Biochemist: The target is protein DSS4 from Hanseniaspora, and the binder is a 67-residue minibinder.

Target sequence: MTHVYKCSFEDCFSELITFDTVNNDGKKDITYLNKNFIDKYKLFTHPKGSKETDNVEFLVTASFWEFDNIGVSRSIESLKLEDDTQYTLTFNKAEYLLKAATKYLICGECDKGPLGVIVDVEEINNPENKRQLCLLSAAAVLVN

Starting binder: MSVVEKFLKKARENKGKFFFFEIKSKEEYEILEAFADKLDSEGKLKDYQFIAKFPGGILRVLFETLN

Where do they meet?

Structural biologist: The target offers a strand running from Ile70 to Ser73, an aromatic patch at Phe64 and Trp65, and charged residues including Arg74, Lys103, Glu109 and Asp111. The binder's second strand pairs with that target strand, while its second helix reaches the aromatics and the positive charges. All structures and outcomes here are computed predictions about the interface, untested by experiment.

Biochemist: Each candidate is made from the incumbent, the best design so far. What does E33R/D47Y do?

Structural biologist: It ranks about level with the start, which stays the incumbent. Helix residue 33 trades a salt bridge with target Lys103 for a hydrogen bond to target Gln132, and binder Asp37 loses its bond to target Ser75. On the strand, Tyr47 only grazes target Arg74, as the aspartate does.

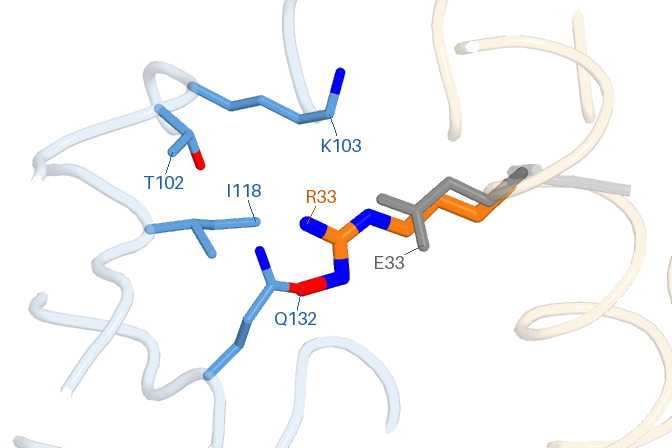
E33R, with the old side chain in gray, the new in orange, and target Thr102, Lys103, Ile118 and Gln132 in blue. In every panel, a dashed line is a polar contact in that particular model; the description keeps to bonds found in a majority of the models.

Biochemist: And E33R/D40N?

Structural biologist: That candidate is expected to be a weaker binder. It removes the helix acids that pair with target Lys103 and Arg74, and the complex cannot be modelled reliably. Losing both bridges may be too much, though D40N is not tested alone.

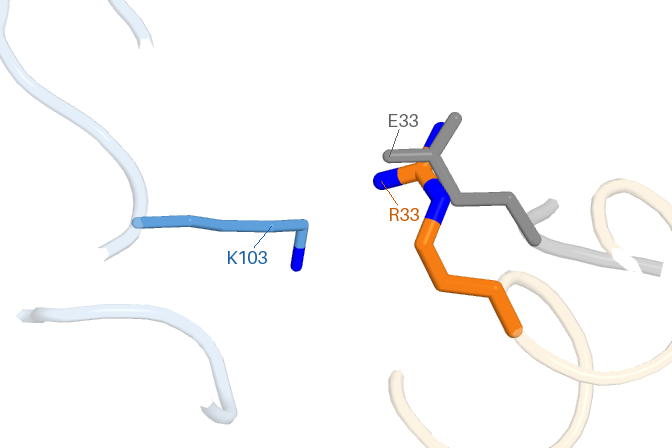
E33R with target Lys103.

Biochemist: What about A52K?

Structural biologist: It is predicted to bind far more tightly and becomes the incumbent. This strand position keeps its backbone hydrogen bond with target Ile70. Alanine's side chain reaches only target Phe64, whereas lysine lies against Phe64, Trp65 and Phe67 and hydrogen-bonds to the Phe67 backbone. Its long hydrocarbon stem probably covers the aromatics while its tip finds a polar partner.

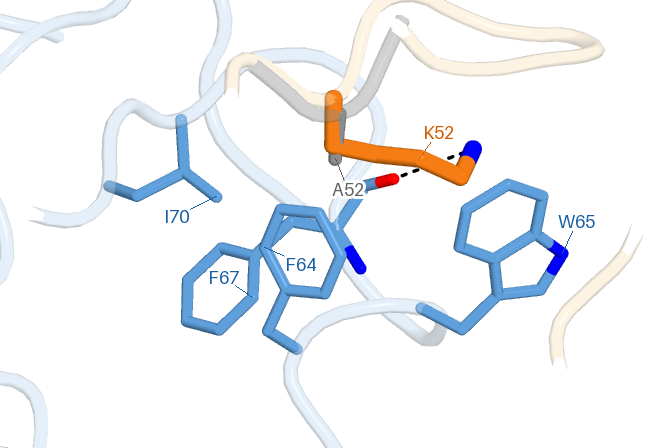
A52K with target Phe64, Trp65, Phe67 and Ile70.

Biochemist: How does F50Y/K53F fare?

Structural biologist: It ranks lower and is dropped. Strand residue 50 keeps its contacts with target Phe64 and Val72, while loop residue 53 exchanges a salt bridge with target Glu109 for contact with Asn69. Either the added hydroxyl or the lost charge could be responsible.

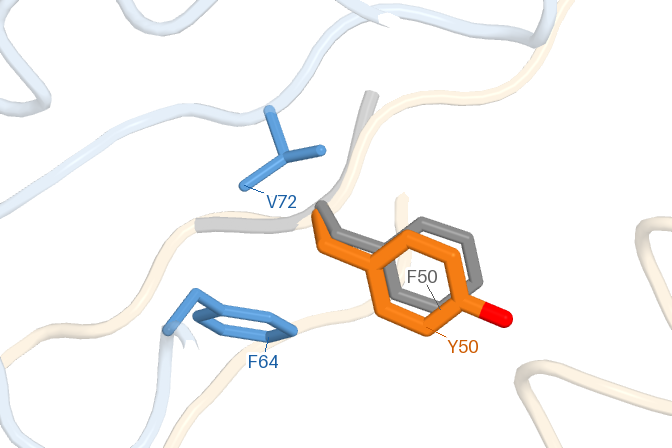
F50Y with target Phe64 and Val72.

Biochemist: And K26E/L62T?

Structural biologist: This pair is expected to make a stronger binder, and both mutations carry forward. On the helix, Glu26 still rests against target Trp65 and adds a hydrogen bond to target Ser63. Residue 62, on the third strand, has no lasting target contact before or after. The new bond may help, but the two effects cannot be separated.

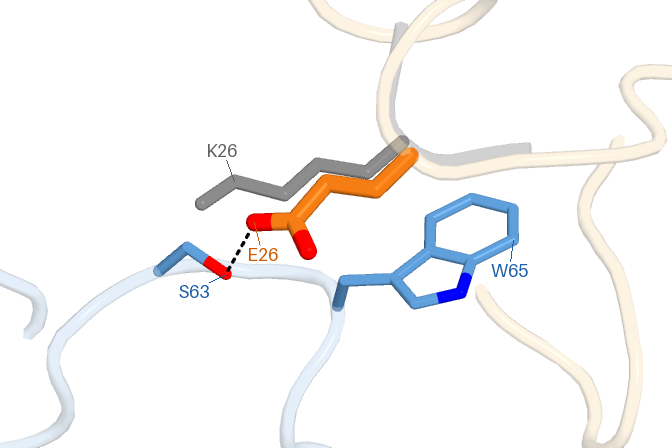
K26E with target Ser63 and Trp65.

Biochemist: What happens with Y29D?

Structural biologist: It is predicted to bind far more weakly. The helix's Tyr29 lies against target Phe64 and Trp65, and with aspartate there is no dependable binding arrangement. A short, charged side chain is probably a poor cover for those rings.

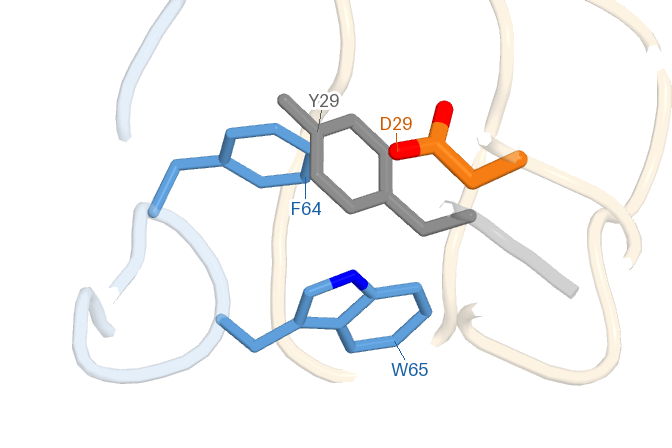
Y29D with target Phe64 and Trp65.

Biochemist: And F50H?

Structural biologist: That ranks far lower. Histidine retains both the contact with target Phe64 and the backbone bond with Val72, so the contacts alone don't explain it. Together with the tyrosine candidate, it suggests that this position prefers a wholly nonpolar ring.

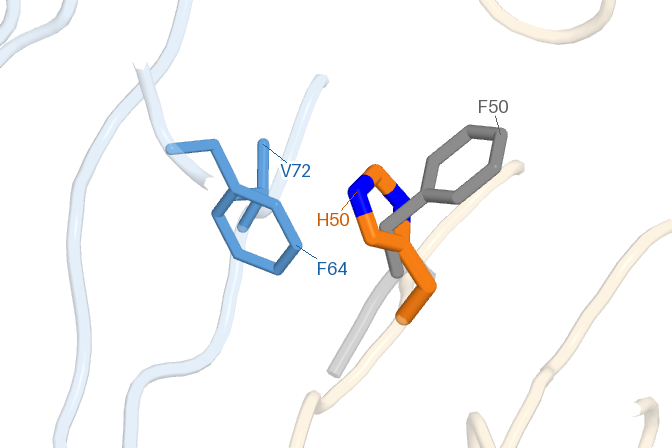
F50H with target Phe64 and Val72.

Biochemist: What does E26R do?

Structural biologist: Predicted binding is essentially unchanged, so Glu26 stays. Arginine loses the bond to target Ser63 and approaches the like charge of target Lys27, but still leans on Trp65. That tolerance suggests neither the negative charge nor the serine bond is essential.

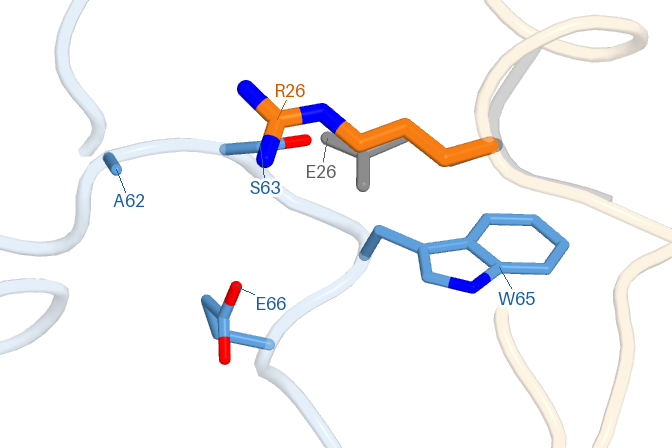
E26R with target Ala62, Ser63, Trp65 and Glu66.

Biochemist: How about K53R?

Structural biologist: It ranks alongside the incumbent and is not kept. The loop's salt bridge with target Glu109 gives way to a hydrogen bond to the Gly108 backbone, and binder Asp37 loses its bond to target Ser75. These changes may roughly cancel.

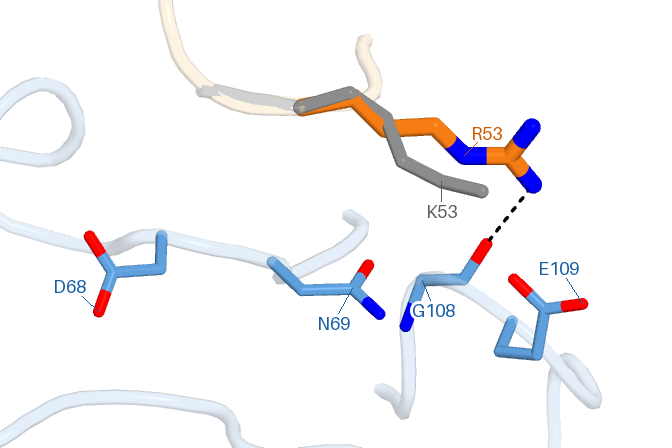
K53R with target Asp68, Asn69, Gly108 and Glu109.

Biochemist: What comes of I23V/Q49S/F54P?

Structural biologist: The candidate is predicted to bind more tightly and becomes the incumbent. Val23, on the first strand, loses isoleucine's contact with target Trp65. Ser49, like the glutamine, only skims the target. Pro54, lacking an amide hydrogen, gives up the loop's backbone bond with target Asp68.

Elsewhere, binder Tyr48 gains a backbone bond with target Arg74 and a hydrogen bond to target Lys103, against which binder Glu33 now settles. Binder Asp37 loses its bridge to that lysine, and binder Lys52 no longer lies against target Phe67. The strand may be seating better around Tyr48, but no single mutation can take the credit.

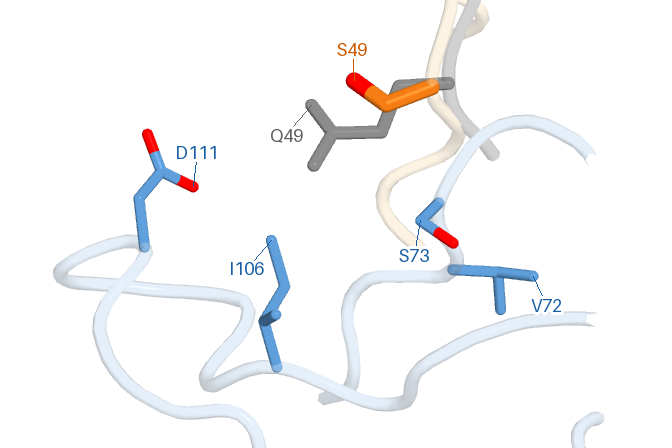
Q49S with target Val72, Ser73, Ile106 and Asp111.

Biochemist: And E33V/Y48K/R60K?

Structural biologist: It is expected to be a much weaker binder, and its placement on the target is uncertain. In the incumbent, Glu33 and Tyr48 engage target Lys103, Tyr48 also lies along target Arg74, and Arg60 on the third strand bridges to target Asp111. Removing an acid and adding a lysine near two positive target residues plausibly hurts, though any of the mutations could contribute.

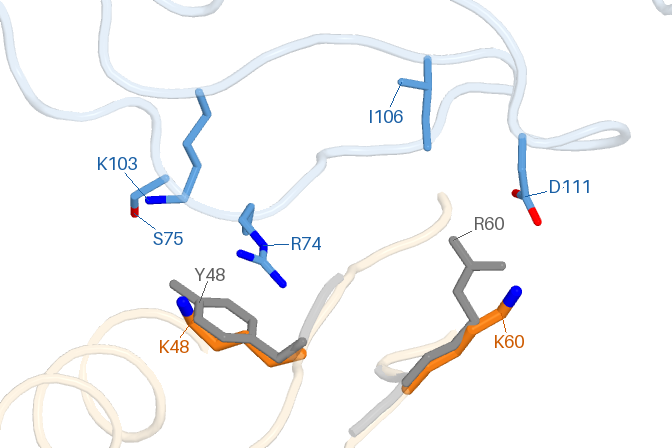
Y48K/R60K with target Arg74, Ser75, Lys103, Ile106 and Asp111.

Biochemist: What about E26M/K52Q?

Structural biologist: It ranks about the same, so the incumbent stands. Met26 keeps the contact with target Trp65. Gln52, like lysine, lies against target Phe64 and Trp65 and bonds to the Phe67 backbone, and it also leans on Ile70. Position 52 therefore seems to need reach and a hydrogen-bond donor more than a charge.

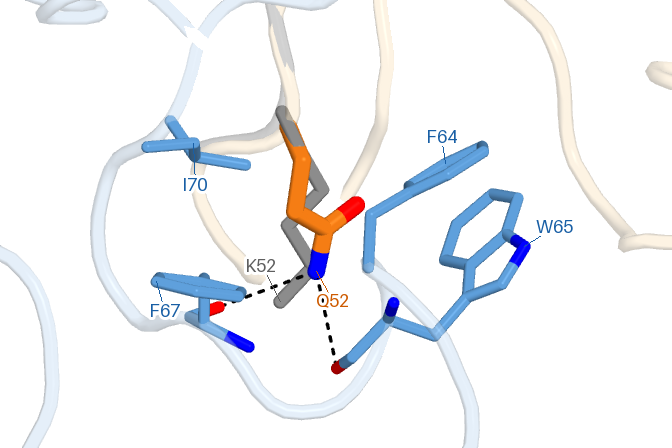
K52Q with target Phe64, Trp65, Phe67 and Ile70.

Biochemist: How does E26K/E64L do?

Structural biologist: It ranks higher, and both mutations are kept. Residue 26 returns to its original lysine, still against target Trp65, and binder Asp47 now nestles against target Arg74. The binder's loop residue 64 makes no consistent target contact in either form. Since moving away from Lys26 also accompanies a gain, the partner mutations may matter more, but the contacts don't show how.

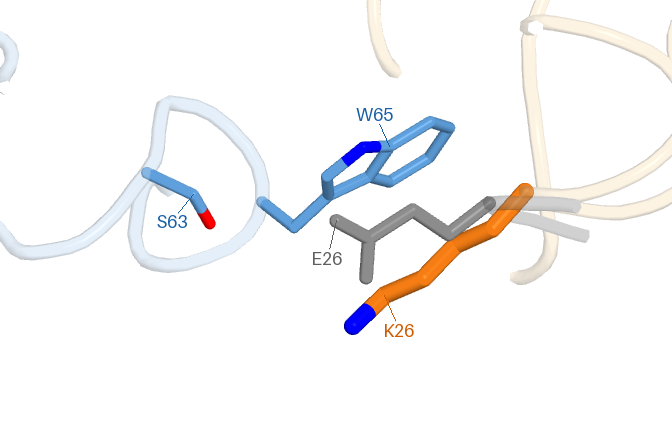
E26K with target Ser63 and Trp65.

Biochemist: And K46R?

Structural biologist: It is predicted to bind about as tightly, and Lys46 stays. This strand residue hydrogen-bonds to target Arg74 through its backbone either way, which probably makes the side-chain swap unimportant.

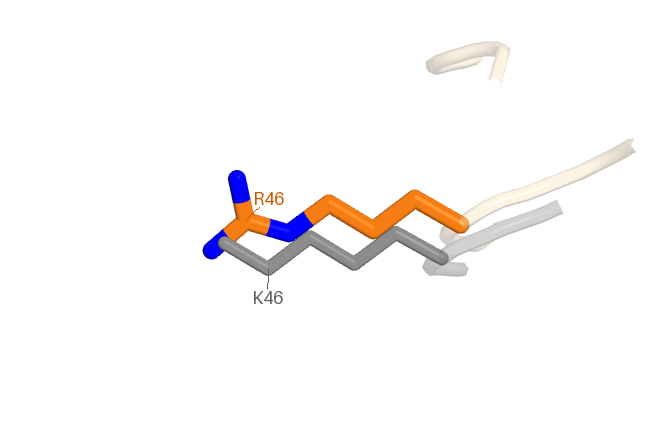
K46R, with no target residue near enough to draw.

Biochemist: What does S49K do?

Structural biologist: The result is expected to be a far weaker binder. Serine only brushes target Val72 and Ser73, whereas lysine forms a salt bridge with target Asp111. Binder Pro54 gains contact with target Asp68, but binder Asp47 no longer nestles against target Arg74. Lysine might compete with binder Arg60 for the same aspartate. A new salt bridge does not guarantee a better interface.

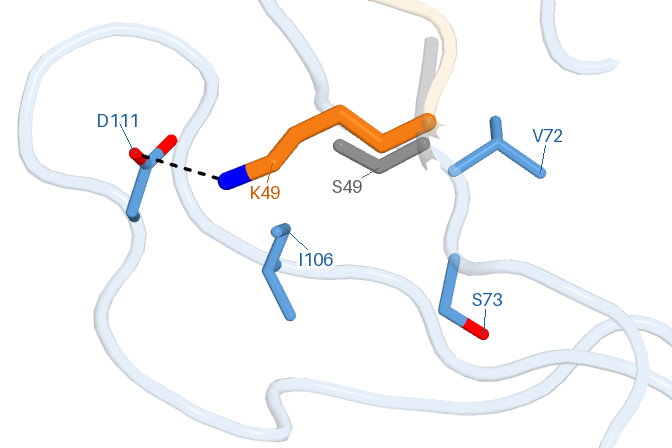
S49K with target Val72, Ser73, Ile106 and Asp111.

Biochemist: How about K26L/D47E?

Structural biologist: That pair ranks lower. Leu26 reaches target Phe64 as well as Trp65, but Glu47 loses aspartate's close contact and salt bridge with target Arg74. Binder Tyr29 also loses target Trp65, and binder Tyr48 its bond to target Lys103. New contacts from binder Leu45 and Pro54, to target Arg74 and Asp68 respectively, apparently fail to compensate.

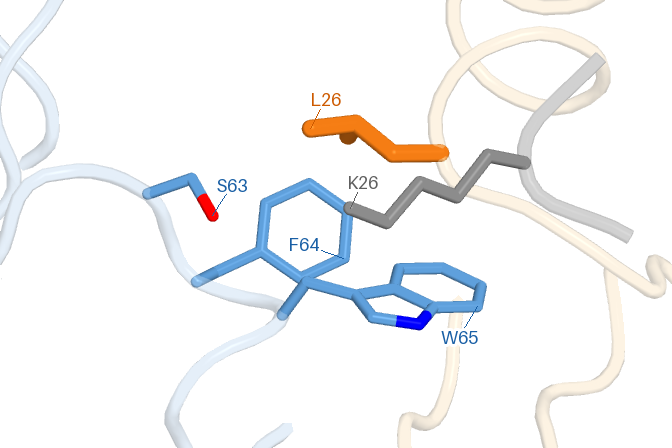
K26L with target Ser63, Phe64 and Trp65.

Biochemist: And L45E/S49V?

Structural biologist: It is predicted to bind much more weakly, with no trustworthy model of the complex. In the incumbent, loop residue Leu45 scarcely meets target Arg74, and Ser49 makes only light contact too, so the cause is unclear. A branched valine might crowd the paired strands, or losing leucine might unsettle the binder's fold.

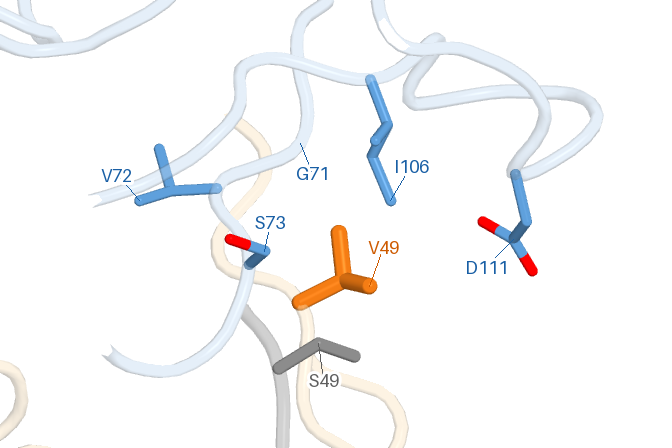
S49V with target Gly71, Val72, Ser73, Ile106 and Asp111.

Biochemist: What happens with E33Q/P55D?

Structural biologist: It ranks lower than the incumbent. Neutral Gln33 loses the salt bridge with target Lys103, and loop residue 55 loses its faint contact with target Trp65. Among other shifts, binder Asp37 picks up the bridge, while binder Tyr48 loses its backbone bond with target Arg74 and binder Phe50 parts from target Trp65. Looser strand pairing may be the cost, but neither mutation is isolated.

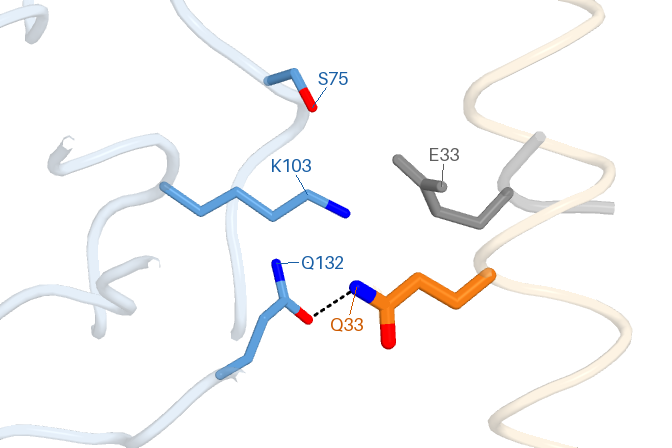
E33Q with target Ser75, Lys103 and Gln132.

Biochemist: Which design is best overall?

Structural biologist: The one carrying I23V/Q49S/A52K/F54P/L62T/E64L. It ranks far higher than the start, and its interface is predicted with confidence.

Final binder: MSVVEKFLKKARENKGKFFFFEVKSKEEYEILEAFADKLDSEGKLKDYSFIKKPPGGILRVTFLTLN

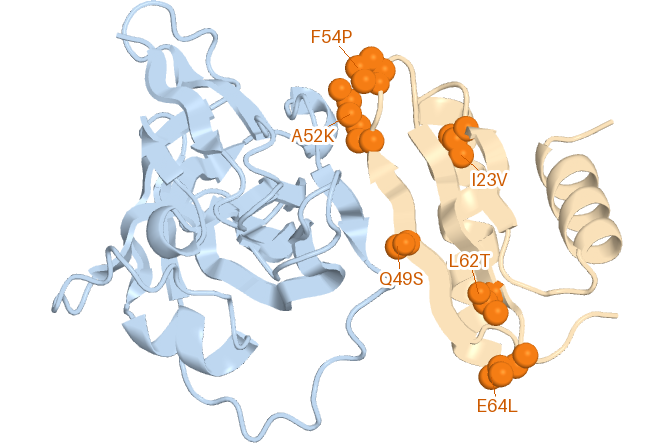
The whole final complex, with the target in pale blue, the binder in pale orange and side chains that differ from the start as orange spheres.

Biochemist: So what does this target want from a binder?

Structural biologist: The predictions favor a strand whose positions 48, 50 and 52 pair with the backbone of target Arg74, Val72 and Ile70. They favor covering target Phe64 and Trp65 with binder Tyr29, a nonpolar ring at 50, and a long side chain with a hydrogen-bond donor at 52, such as lysine or glutamine.

Around that core, the preferred design meets target Lys103 with Glu33 and Tyr48, target Arg74 with Asp40 and Asp47, and target Asp111 with Arg60, though the evidence for these comes from combined mutations. Binder position 26 accepts several long side chains, and 46 and 53 accept lysine or arginine. The predictions favor a small serine at 49 and argue against lysine there, aspartate at 29, a polar ring at 50, or removing the acids at 33 and 40 together.